A nanobody against ClpS, mutant by mutant

The target was the ATP-dependent Clp protease adaptor ClpS from an Armatimonadota bacterium: MSVAEMRTGTATDERQDTGTDAGLTLPRKVVLHNCSCHTFQQVIVALVKSLNMSTDQAEQLAWMVHLTGAAVVYEGDVERCELIASQIEAWAGPGSTGLPLKVTVEE

The starting nanobody, numbered sequentially along the chain rather than by an antibody scheme, was: QVQLVESGGGLVQAGGSLRLSCAASGSISTIIGIGWYRQAPGKERELVAAIQSRLGRTYYADSVKGRFTISRDNAKNTVYLQMNSLKPEDTAVYYCAAYTLTATEPYWGQGTQVTVSS

Predicted starting complex, target first:
């Protein structure tokens, strides 16, 4: 298999049949969304535990999510993003409504 | 357990200035940030400016950037909104809100009216 035939994404590579383009994975983003269902403390703990960030970084992200509605907290391959999103939900626990913290994996 | 008292509103001509004050009392050590919101008749309440208590990061809505400045006097536990170059569109009731570490909802003040005449 030659990786070279697909790198440009142009007409030449479009004539190849399969293979190496299927192995490319676009980066994904873990996006934390604002809600009134969790306290800042719950969100900060979830970010620290799931991403090993400092408490200062987690507070800044929680503040940004609150002010702007959402923030990207991680970017990487889809499998890692899905794992991190699941960990954030687990560490945050159910909110005041019983619903999990809203975390999405986005393009 | 946080009480907020706004002051400084009033009637001002377009192009003028006002400084709003938001004095906090009670369990103030739990406050992580304070925001100023405004609500004009028939419109939804909108965030105008905010300041993070510990790290001092500020935010401004696009409509007020360059005209409004948020600041804090830690000794007085008071957050200010300096409003310059006021326009009739800035007419609203202005509210401060305190966001705490342990509550899901902010604590609100009662609001102060700002009226900008042409």
């Amino acid at each position: 298999m030659s990786v070279a035939e697909m790198r440009t994404g142009t007409a030449t590579d479009e004539r190849q049949d399969t293979g190496t383009d299927a192995g490319l994975t676009l980066p994904r983003k873990v996006v934390l969304h604002n809600c009134s269902c969790h306290t800042f403390q719950q969100v900060i703990v979830a970010l620290v535990k799931s991403l090993n960030m400092s408490t200062d970084q987690a507070e800044q992200l929680a503040w940004m999510v609150h002010l702007t509605g959402a923030a990207v907290v991680y970017e990487g391959d889809v499998e890692r993003c899905e794992l991190i999103a699941s960990q954030i939900e687990a560490w945050a626990g159910p909110g005041s409504t019983g619903l999990p913290l809203k975390v999405t994996v986005e393009e | 357990q946080v009480q907020l008292v706004e002051s400084g509103g009033g009637l001002v001509q377009a192009g003028g200035s006002l400084r709003l004050s938001c004095a906090a009392s009670g369990s103030i050590s739990t406050i992580i940030g304070i925001g100023w919101y405004r609500q004009a008749p028939g419109k939804e309440r909108e965030l105008v400016a905010a300041i993070q208590s510990r790290l001092g990061r500020t935010y401004y809505a696009d409509s007020v950037k360059g005209r409004f400045t948020i600041s804090r006097d830690n000794a007085k536990n008071t957050v200010y909104l300096q409003m310059n170059s006021l326009k009739p569109e800035d007419t609203a009731v202005y509210y401060c809100a305190a966001y705490t570490l342990t509550a899901t909802e902010p604590y609100w003040g009662q609001g102060t009216q700002v009226t900008v005449s042409s």

All structures here were computed rather than measured, so every effect on binding is a prediction.

The first mutant was R54Y, in the binder's CDR2, where the arginine formed salt bridges with the target's D56 and E59. In silico, it lowered affinity sharply relative to the starting design, which remained the reference. The tyrosine hydrogen-bonded to D56 and lay against it, but no longer engaged E59. The binder's Q52 also lost its hydrogen bond to E59, and its A50 came off the target's W63. A neutral ring was probably a poor substitute for a positive charge between these carboxylates.

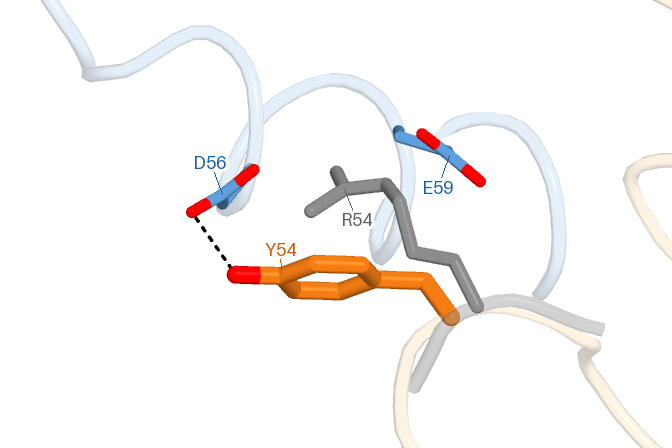
R54Y beside the target's D56 and E59, with the old side chain in gray, the new one in orange and target residues in blue. Each close-up shows one of several predicted models, with close polar atoms joined by dashes; the text counts only contacts that most of the models share.

Next came A50S+Y99E. The binder's A50, in CDR2, rested on the target's W63 and L67, while Y99, in CDR3, packed against F40, W63 and H66 and hydrogen-bonded to that histidine. The predicted hold on the target was neither tighter nor looser, and the pair was not kept. S50 only grazed its neighbors and the binder's Q52 lost its bond to E59, but E99 retained the tyrosine's contacts, hydrogen bond included. That may explain the tolerance, although opposing effects could have cancelled.

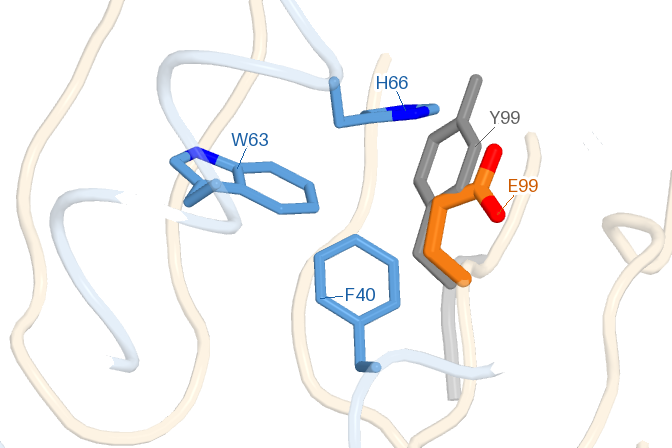
Y99E with the target's F40, W63 and H66.

G33Y+L101V changed a CDR1 glycine that barely reached the target's W63, and a CDR3 leucine that packed on the target's F40 and Q41 and made backbone-to-backbone hydrogen bonds with them. With both mutations, modelled engagement was impaired. Y33 lay against F40, W63 and L67, while the binder's Y99 lost W63. V101 kept the backbone bonds but no longer packed on F40. Either crowding by the new ring or the shorter reach of valine could have been responsible.

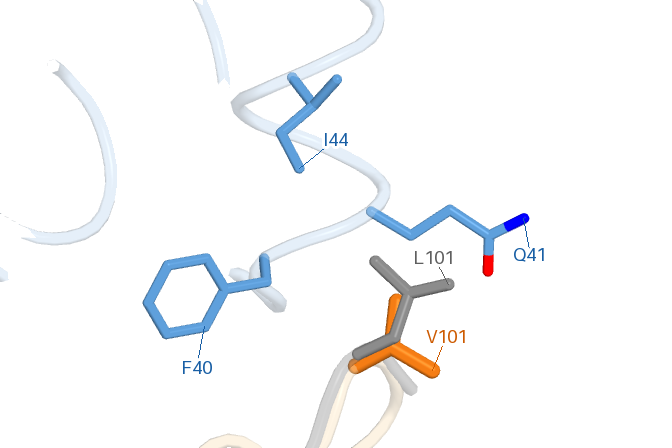
L101V with the target's F40, Q41 and I44.

Y99F removed the hydroxyl from the binder tyrosine that touched the target's F40, W63 and H66. Compared with the reference, it produced equivalent predicted binding and was not adopted. The phenylalanine stayed on W63 and H66, giving up the F40 contact and the hydrogen bond to H66. That bond evidently contributed little, as often happens when water can serve as an alternative partner.

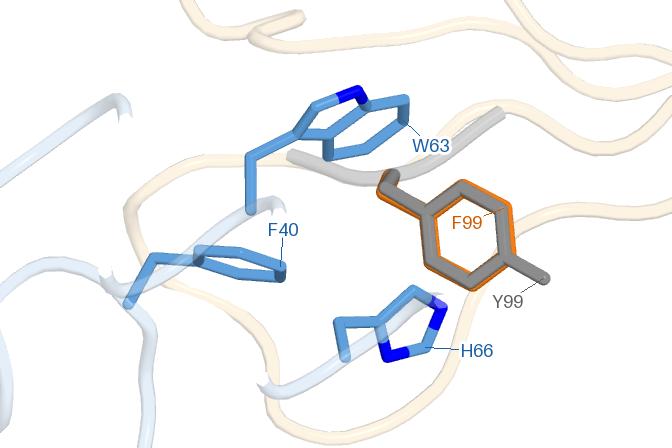
Y99F with the target's F40, W63 and H66.

G33P+L101I revisited the binder glycine near the target's W63 and the leucine on F40 and Q41. Computed binding was far worse than that of the reference. The binder could not be placed reliably, leaving no contacts to interpret. Proline restricts the backbone and removes an amide hydrogen, and isoleucine branches close to the main chain, so either might have disturbed its loop.

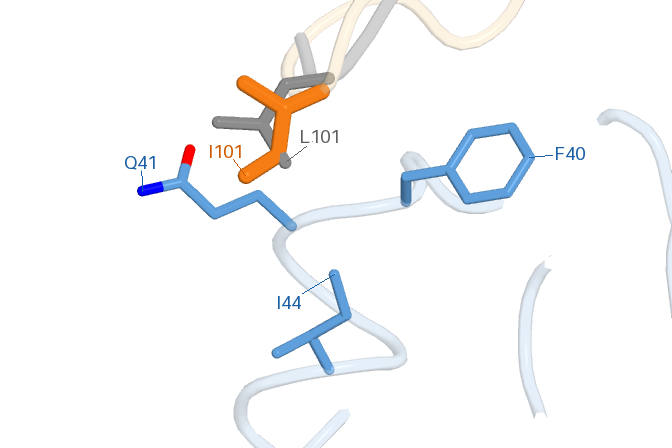
L101I with the target's F40, Q41 and I44.

T102N+T104I altered the binder's CDR3, where T102 only brushed the target's T39 and Q41, and T104 packed on the loop residues H38 and T39. Binding was expected to increase, and this mutant became the reference. N102 remained peripheral, whereas I104 kept the threonine's contacts and extended to C37. A larger, nonpolar side chain covering more of the target loop was the likeliest explanation, but neither mutation was tested alone.

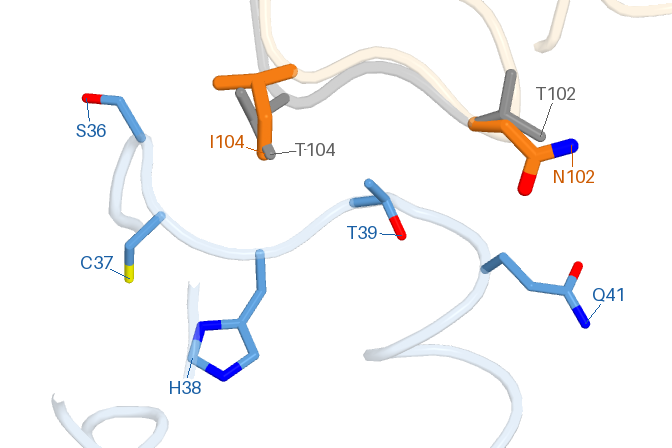
T104I and T102N with the target's S36, C37, H38, T39 and Q41.

On that background, G33S gave a small polar side chain to the binder glycine that skimmed the target's W63. In silico, affinity was essentially unaltered, so the glycine stayed. The serine hydrogen-bonded to W63 and packed against it, and the binder's L47 gained contact with the target's L67. However, the binder's I32, A50 and Y99 all lost W63, suggesting that the gains and losses roughly balanced.

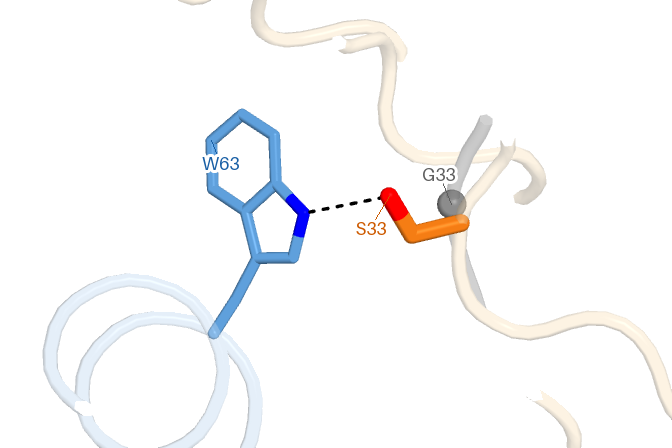
G33S beside the target's W63.

Y99L replaced the binder ring that, in this reference, lay on the target's W63 and H66. The effect was a looser predicted hold. Leucine touched both residues and F40 as well, and the binder's L47 reached L67, but its I104 came away from the target's H38 and T39. Since glutamate had been tolerated at 99 alongside A50S, loss of aromaticity was not a sufficient explanation. The cost may instead have come from a shift farther along CDR3.

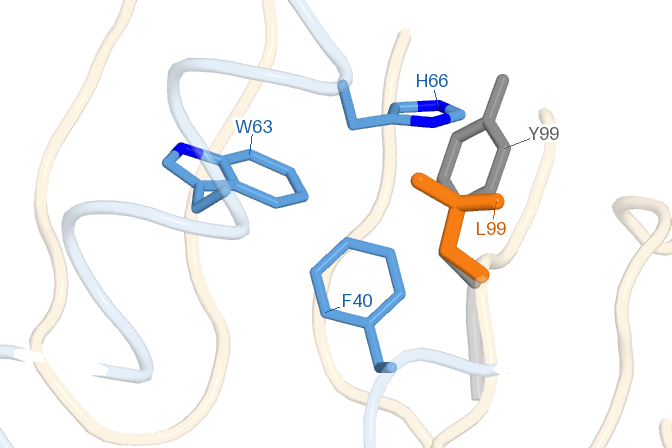
Y99L with the target's F40, W63 and H66.

I34G+L55I combined a binder isoleucine that hardly met the target's W63 with a CDR2 leucine that packed on the target's D56. The pair was predicted to impair engagement. G34 remained marginal, and I55 touched Q60 instead of D56. The binder's Y59 gained W63, but I32 and A50 lost it, and Q52 lost its hydrogen bond to E59. Position 34 usually points into a nanobody's core, so glycine may have undermined the loops, though the change at 55 could also have contributed.

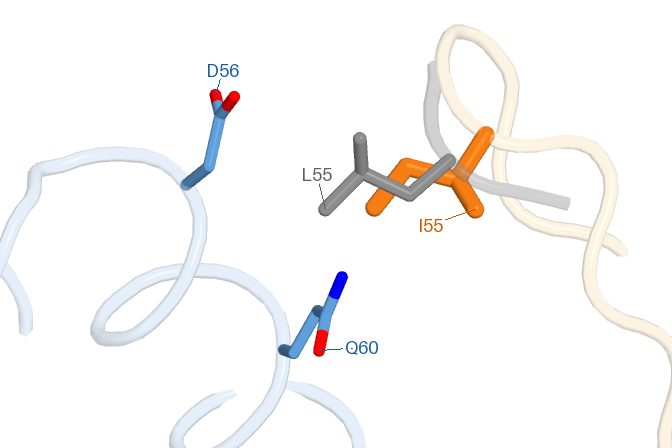
L55I with the target's D56 and Q60.

R54W+L101F put large aromatics in place of the binder arginine paired with the target's D56 and E59 and the leucine seated on F40 and Q41. Against the reference, it produced much looser computed binding. No dependable pose emerged, so the damage could not be apportioned. Losing the charge at 54 was a plausible cause, given R54Y, and phenylalanine may also have fitted poorly at 101.

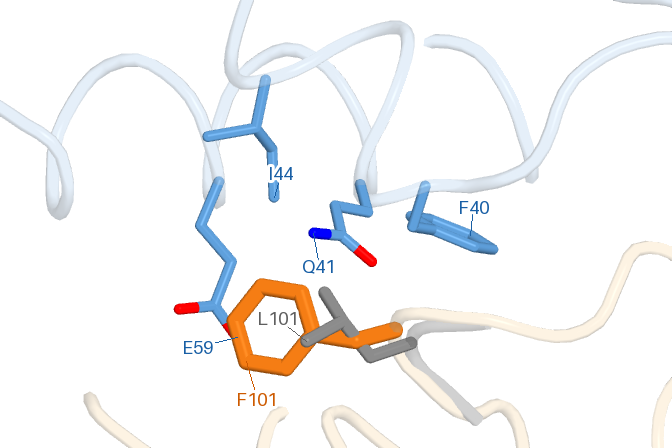
L101F with the target's F40, Q41, I44 and E59.

R54S tested a small side chain in place of the binder's salt bridges to the target's D56 and E59. Predicted binding was worse than that of the reference. The serine managed a hydrogen bond to E59, and the binder's R57 gained one to the target's Q60, but these did not make up the difference. With both a large and a small neutral hydroxyl-bearing residue falling short, the arginine's charge looked important.

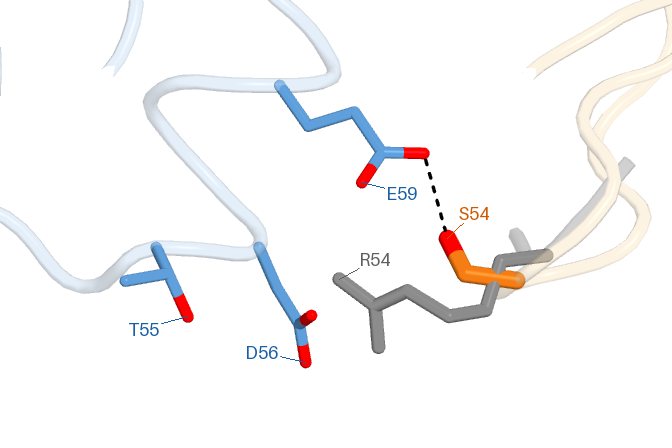
R54S with the target's T55, D56 and E59.

G33D introduced a carboxylate at the binder's CDR1 glycine, which had only a glancing contact with the target's W63. Binding was expected to rise relative to the reference, and the mutation was carried forward alongside T102N+T104I. The aspartate packed on W63 and hydrogen-bonded to both W63 and H66. The binder's Q52 gained a hydrogen bond to Q60, while I32 lost E59 and W63, and A50 lost W63. Aspartate can accept hydrogen bonds from the ring NH groups of tryptophan and histidine, and reaching H66 as well may be what distinguished it from serine.

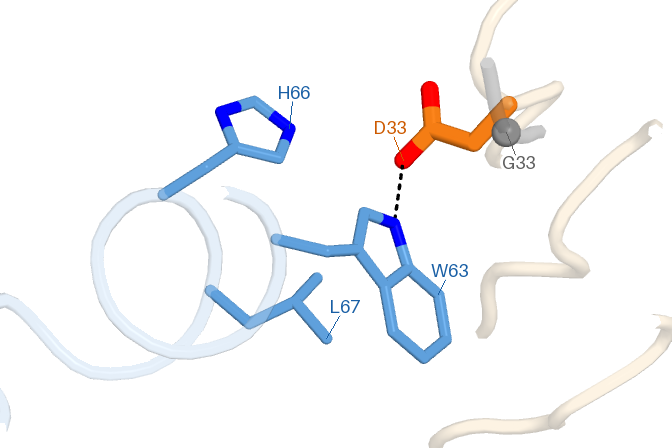
G33D with the target's W63, H66 and L67.

Y59A trimmed the binder tyrosine, at the end of CDR2, that rested on the target's L67. In silico, it did not appreciably alter affinity, and the reference stood. The alanine scarcely reached W63 or L67. Removing a whole ring at no evident cost suggested that this packing carried little of the interaction.

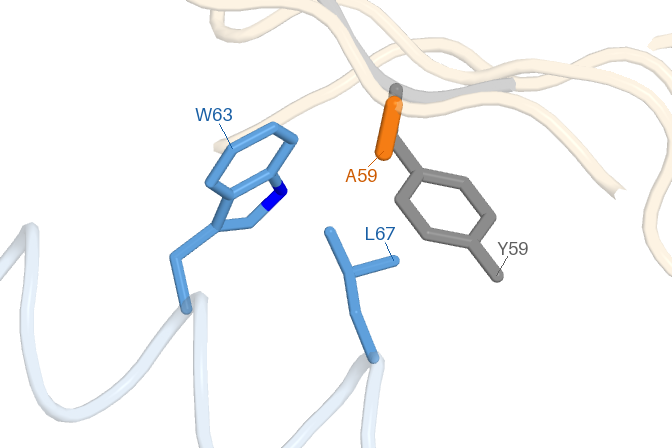
Y59A with the target's W63 and L67.

I51T+Q52G changed neighbors in the binder's CDR2. I51 had little contact with the target's W63, whereas Q52 packed on it and hydrogen-bonded to Q60. The modelled hold became much looser. Both T51 and G52 merely grazed W63, and the bond to Q60 was gone. Losing the glutamine was the visible cost, but position 51 typically faces the nanobody's core, and a polar residue there may also have unsettled the loop.

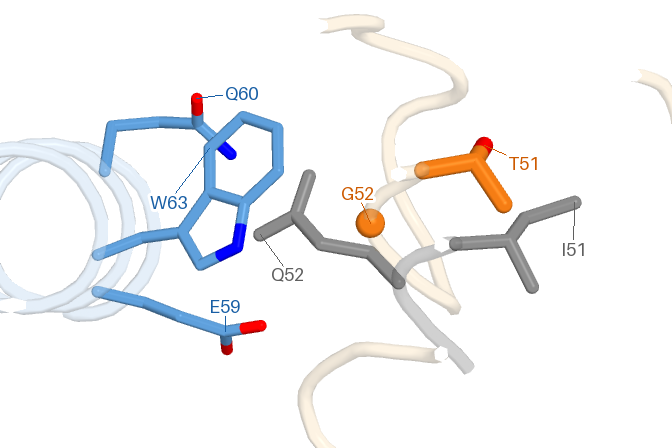
Q52G and I51T with the target's E59, Q60 and W63.

Y99K+T100V altered the binder tyrosine, now packed on the target's F40 and H66, and the adjacent threonine, which just brushed F40. Predicted engagement was severely impaired. The contacts did not explain this: K99 touched the same residues, V100 stayed marginal, and the binder's Y59 and I104 even gained the target's T68 and S36, respectively. Burying a positive charge near H66 might have been costly, but the lysine was not tested apart from the valine.

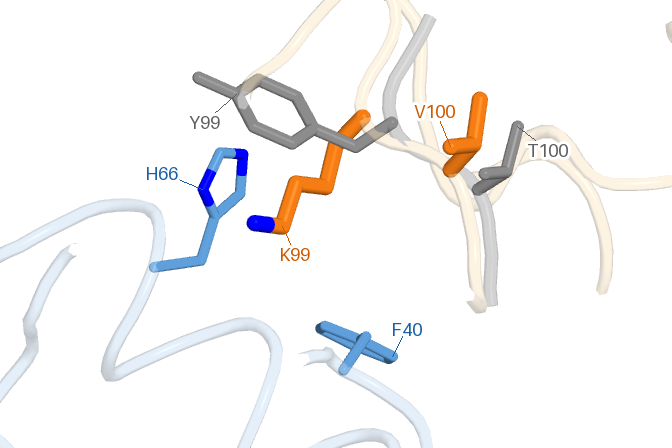
Y99K and T100V with the target's F40 and H66.

Y59F took the hydroxyl off the binder tyrosine lying on the target's L67. Compared with the reference, it gave equivalent computed binding and was not retained. The phenylalanine packed on L67 just as before. Together with Y59A, this indicated that neither the hydroxyl nor the ring was needed.

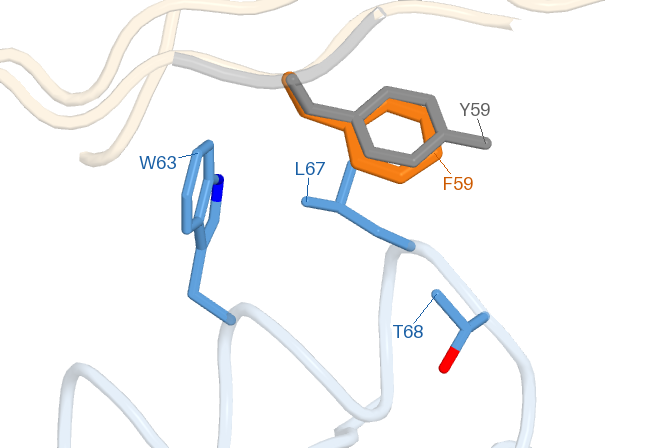
Y59F with the target's W63, L67 and T68.

I51D+Y59D placed acids at the binder isoleucine that barely met the target's W63 and at the tyrosine on L67. Binding was predicted to be far worse than that of the reference, and no trustworthy pose was found. A charge at the probably buried position 51 was the stronger suspect, since 59 had tolerated other changes. Still, an acid next to the nonpolar L67, on a helix already bearing D56 and E59, could also have been unfavorable.

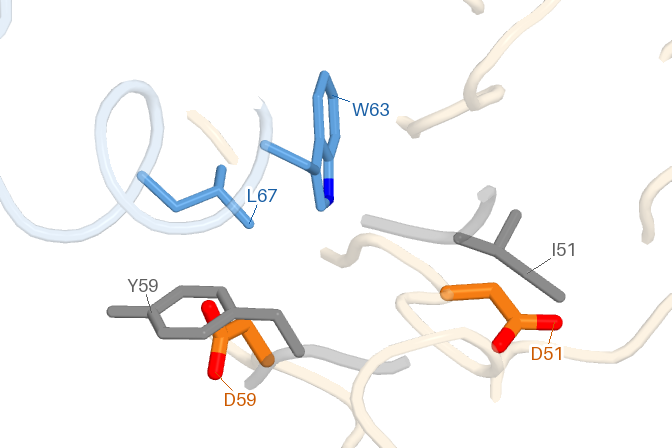
Y59D and I51D with the target's W63 and L67.

E105K reversed the charge of a binder CDR3 residue that had no consistent contact with the target. Binding was expected to stay level with the reference, which was left unchanged. The lysine found no steady partner either, so the charge here was presumably too far from the target to matter.

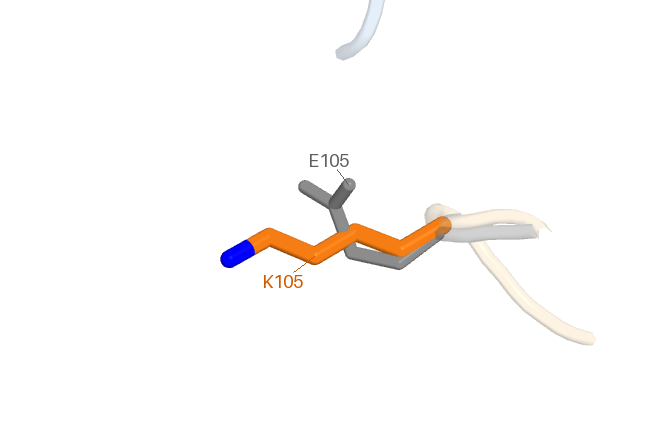
E105K, with no target residue near enough to be drawn.

R54G+Y99D replaced the binder arginine bridging the target's D56 and E59 and the tyrosine on F40 and H66. In silico, affinity fell steeply. G54 made no stable contact. D99 packed on F40 and H66 and hydrogen-bonded to H66, while the binder's D33 lost its own bond to that histidine and I104 gained S36. The missing salt bridges probably accounted for part of the loss, and the two aspartates may have competed for H66.

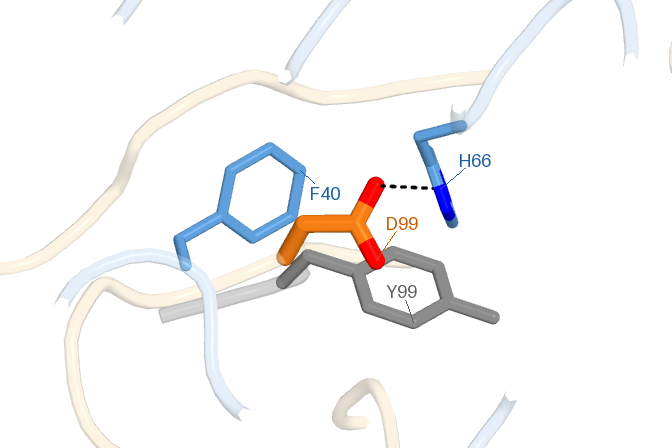
Y99D with the target's F40 and H66.

The best design overall was therefore G33D+T102N+T104I, which had a confidently modelled interface and was predicted to bind far better than the starting nanobody: QVQLVESGGGLVQAGGSLRLSCAASGSISTIIDIGWYRQAPGKERELVAAIQSRLGRTYYADSVKGRFTISRDNAKNTVYLQMNSLKPEDTAVYYCAAYTLNAIEPYWGQGTQVTVSS

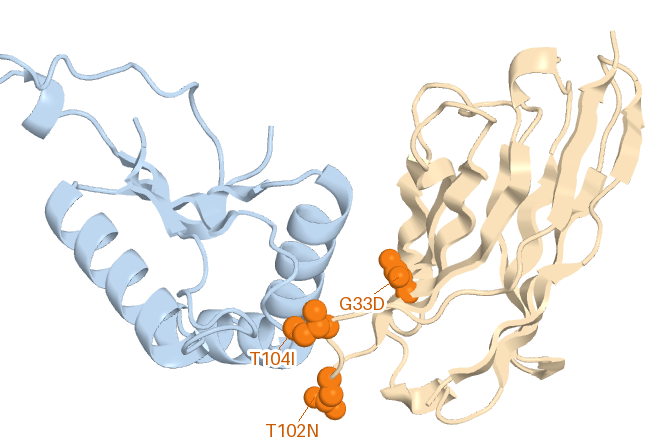
The final complex, with the target in pale blue, the binder in pale orange and the side chains that differ from the start as orange spheres.

The predictions favored a binder that meets each part of this surface with matching chemistry. The target's acidic D56 and E59 called for a long, positive side chain, supplied by the binder's R54, and every mutant lacking it fared worse. The target's W63 and H66 favored a compact hydrogen-bond acceptor, aspartate, at binder position 33, where serine gave no net gain. Nearby, the binder's Q52 and R57 lay along the target's Q60 and W63, with Q52 adding a hydrogen bond to Q60.

Around the target's F40, the models favored keeping the binder's I32, tyrosine or phenylalanine at 99, and leucine at 101 with its backbone bonds to F40 and Q41, although 101 was never varied alone. The target loop from C37 to T39 suited a nonpolar isoleucine at binder position 104, introduced together with N102. Binder position 59 accepted alanine or phenylalanine, and 105 accepted either charge. The predictions argued against neutral residues at 54 and leucine at 99. Less certainly, because these came only in pairs, they also argued against tyrosine or proline at 33, glycine at 34 or 52, polar residues at 51, and lysine or aspartate at 99.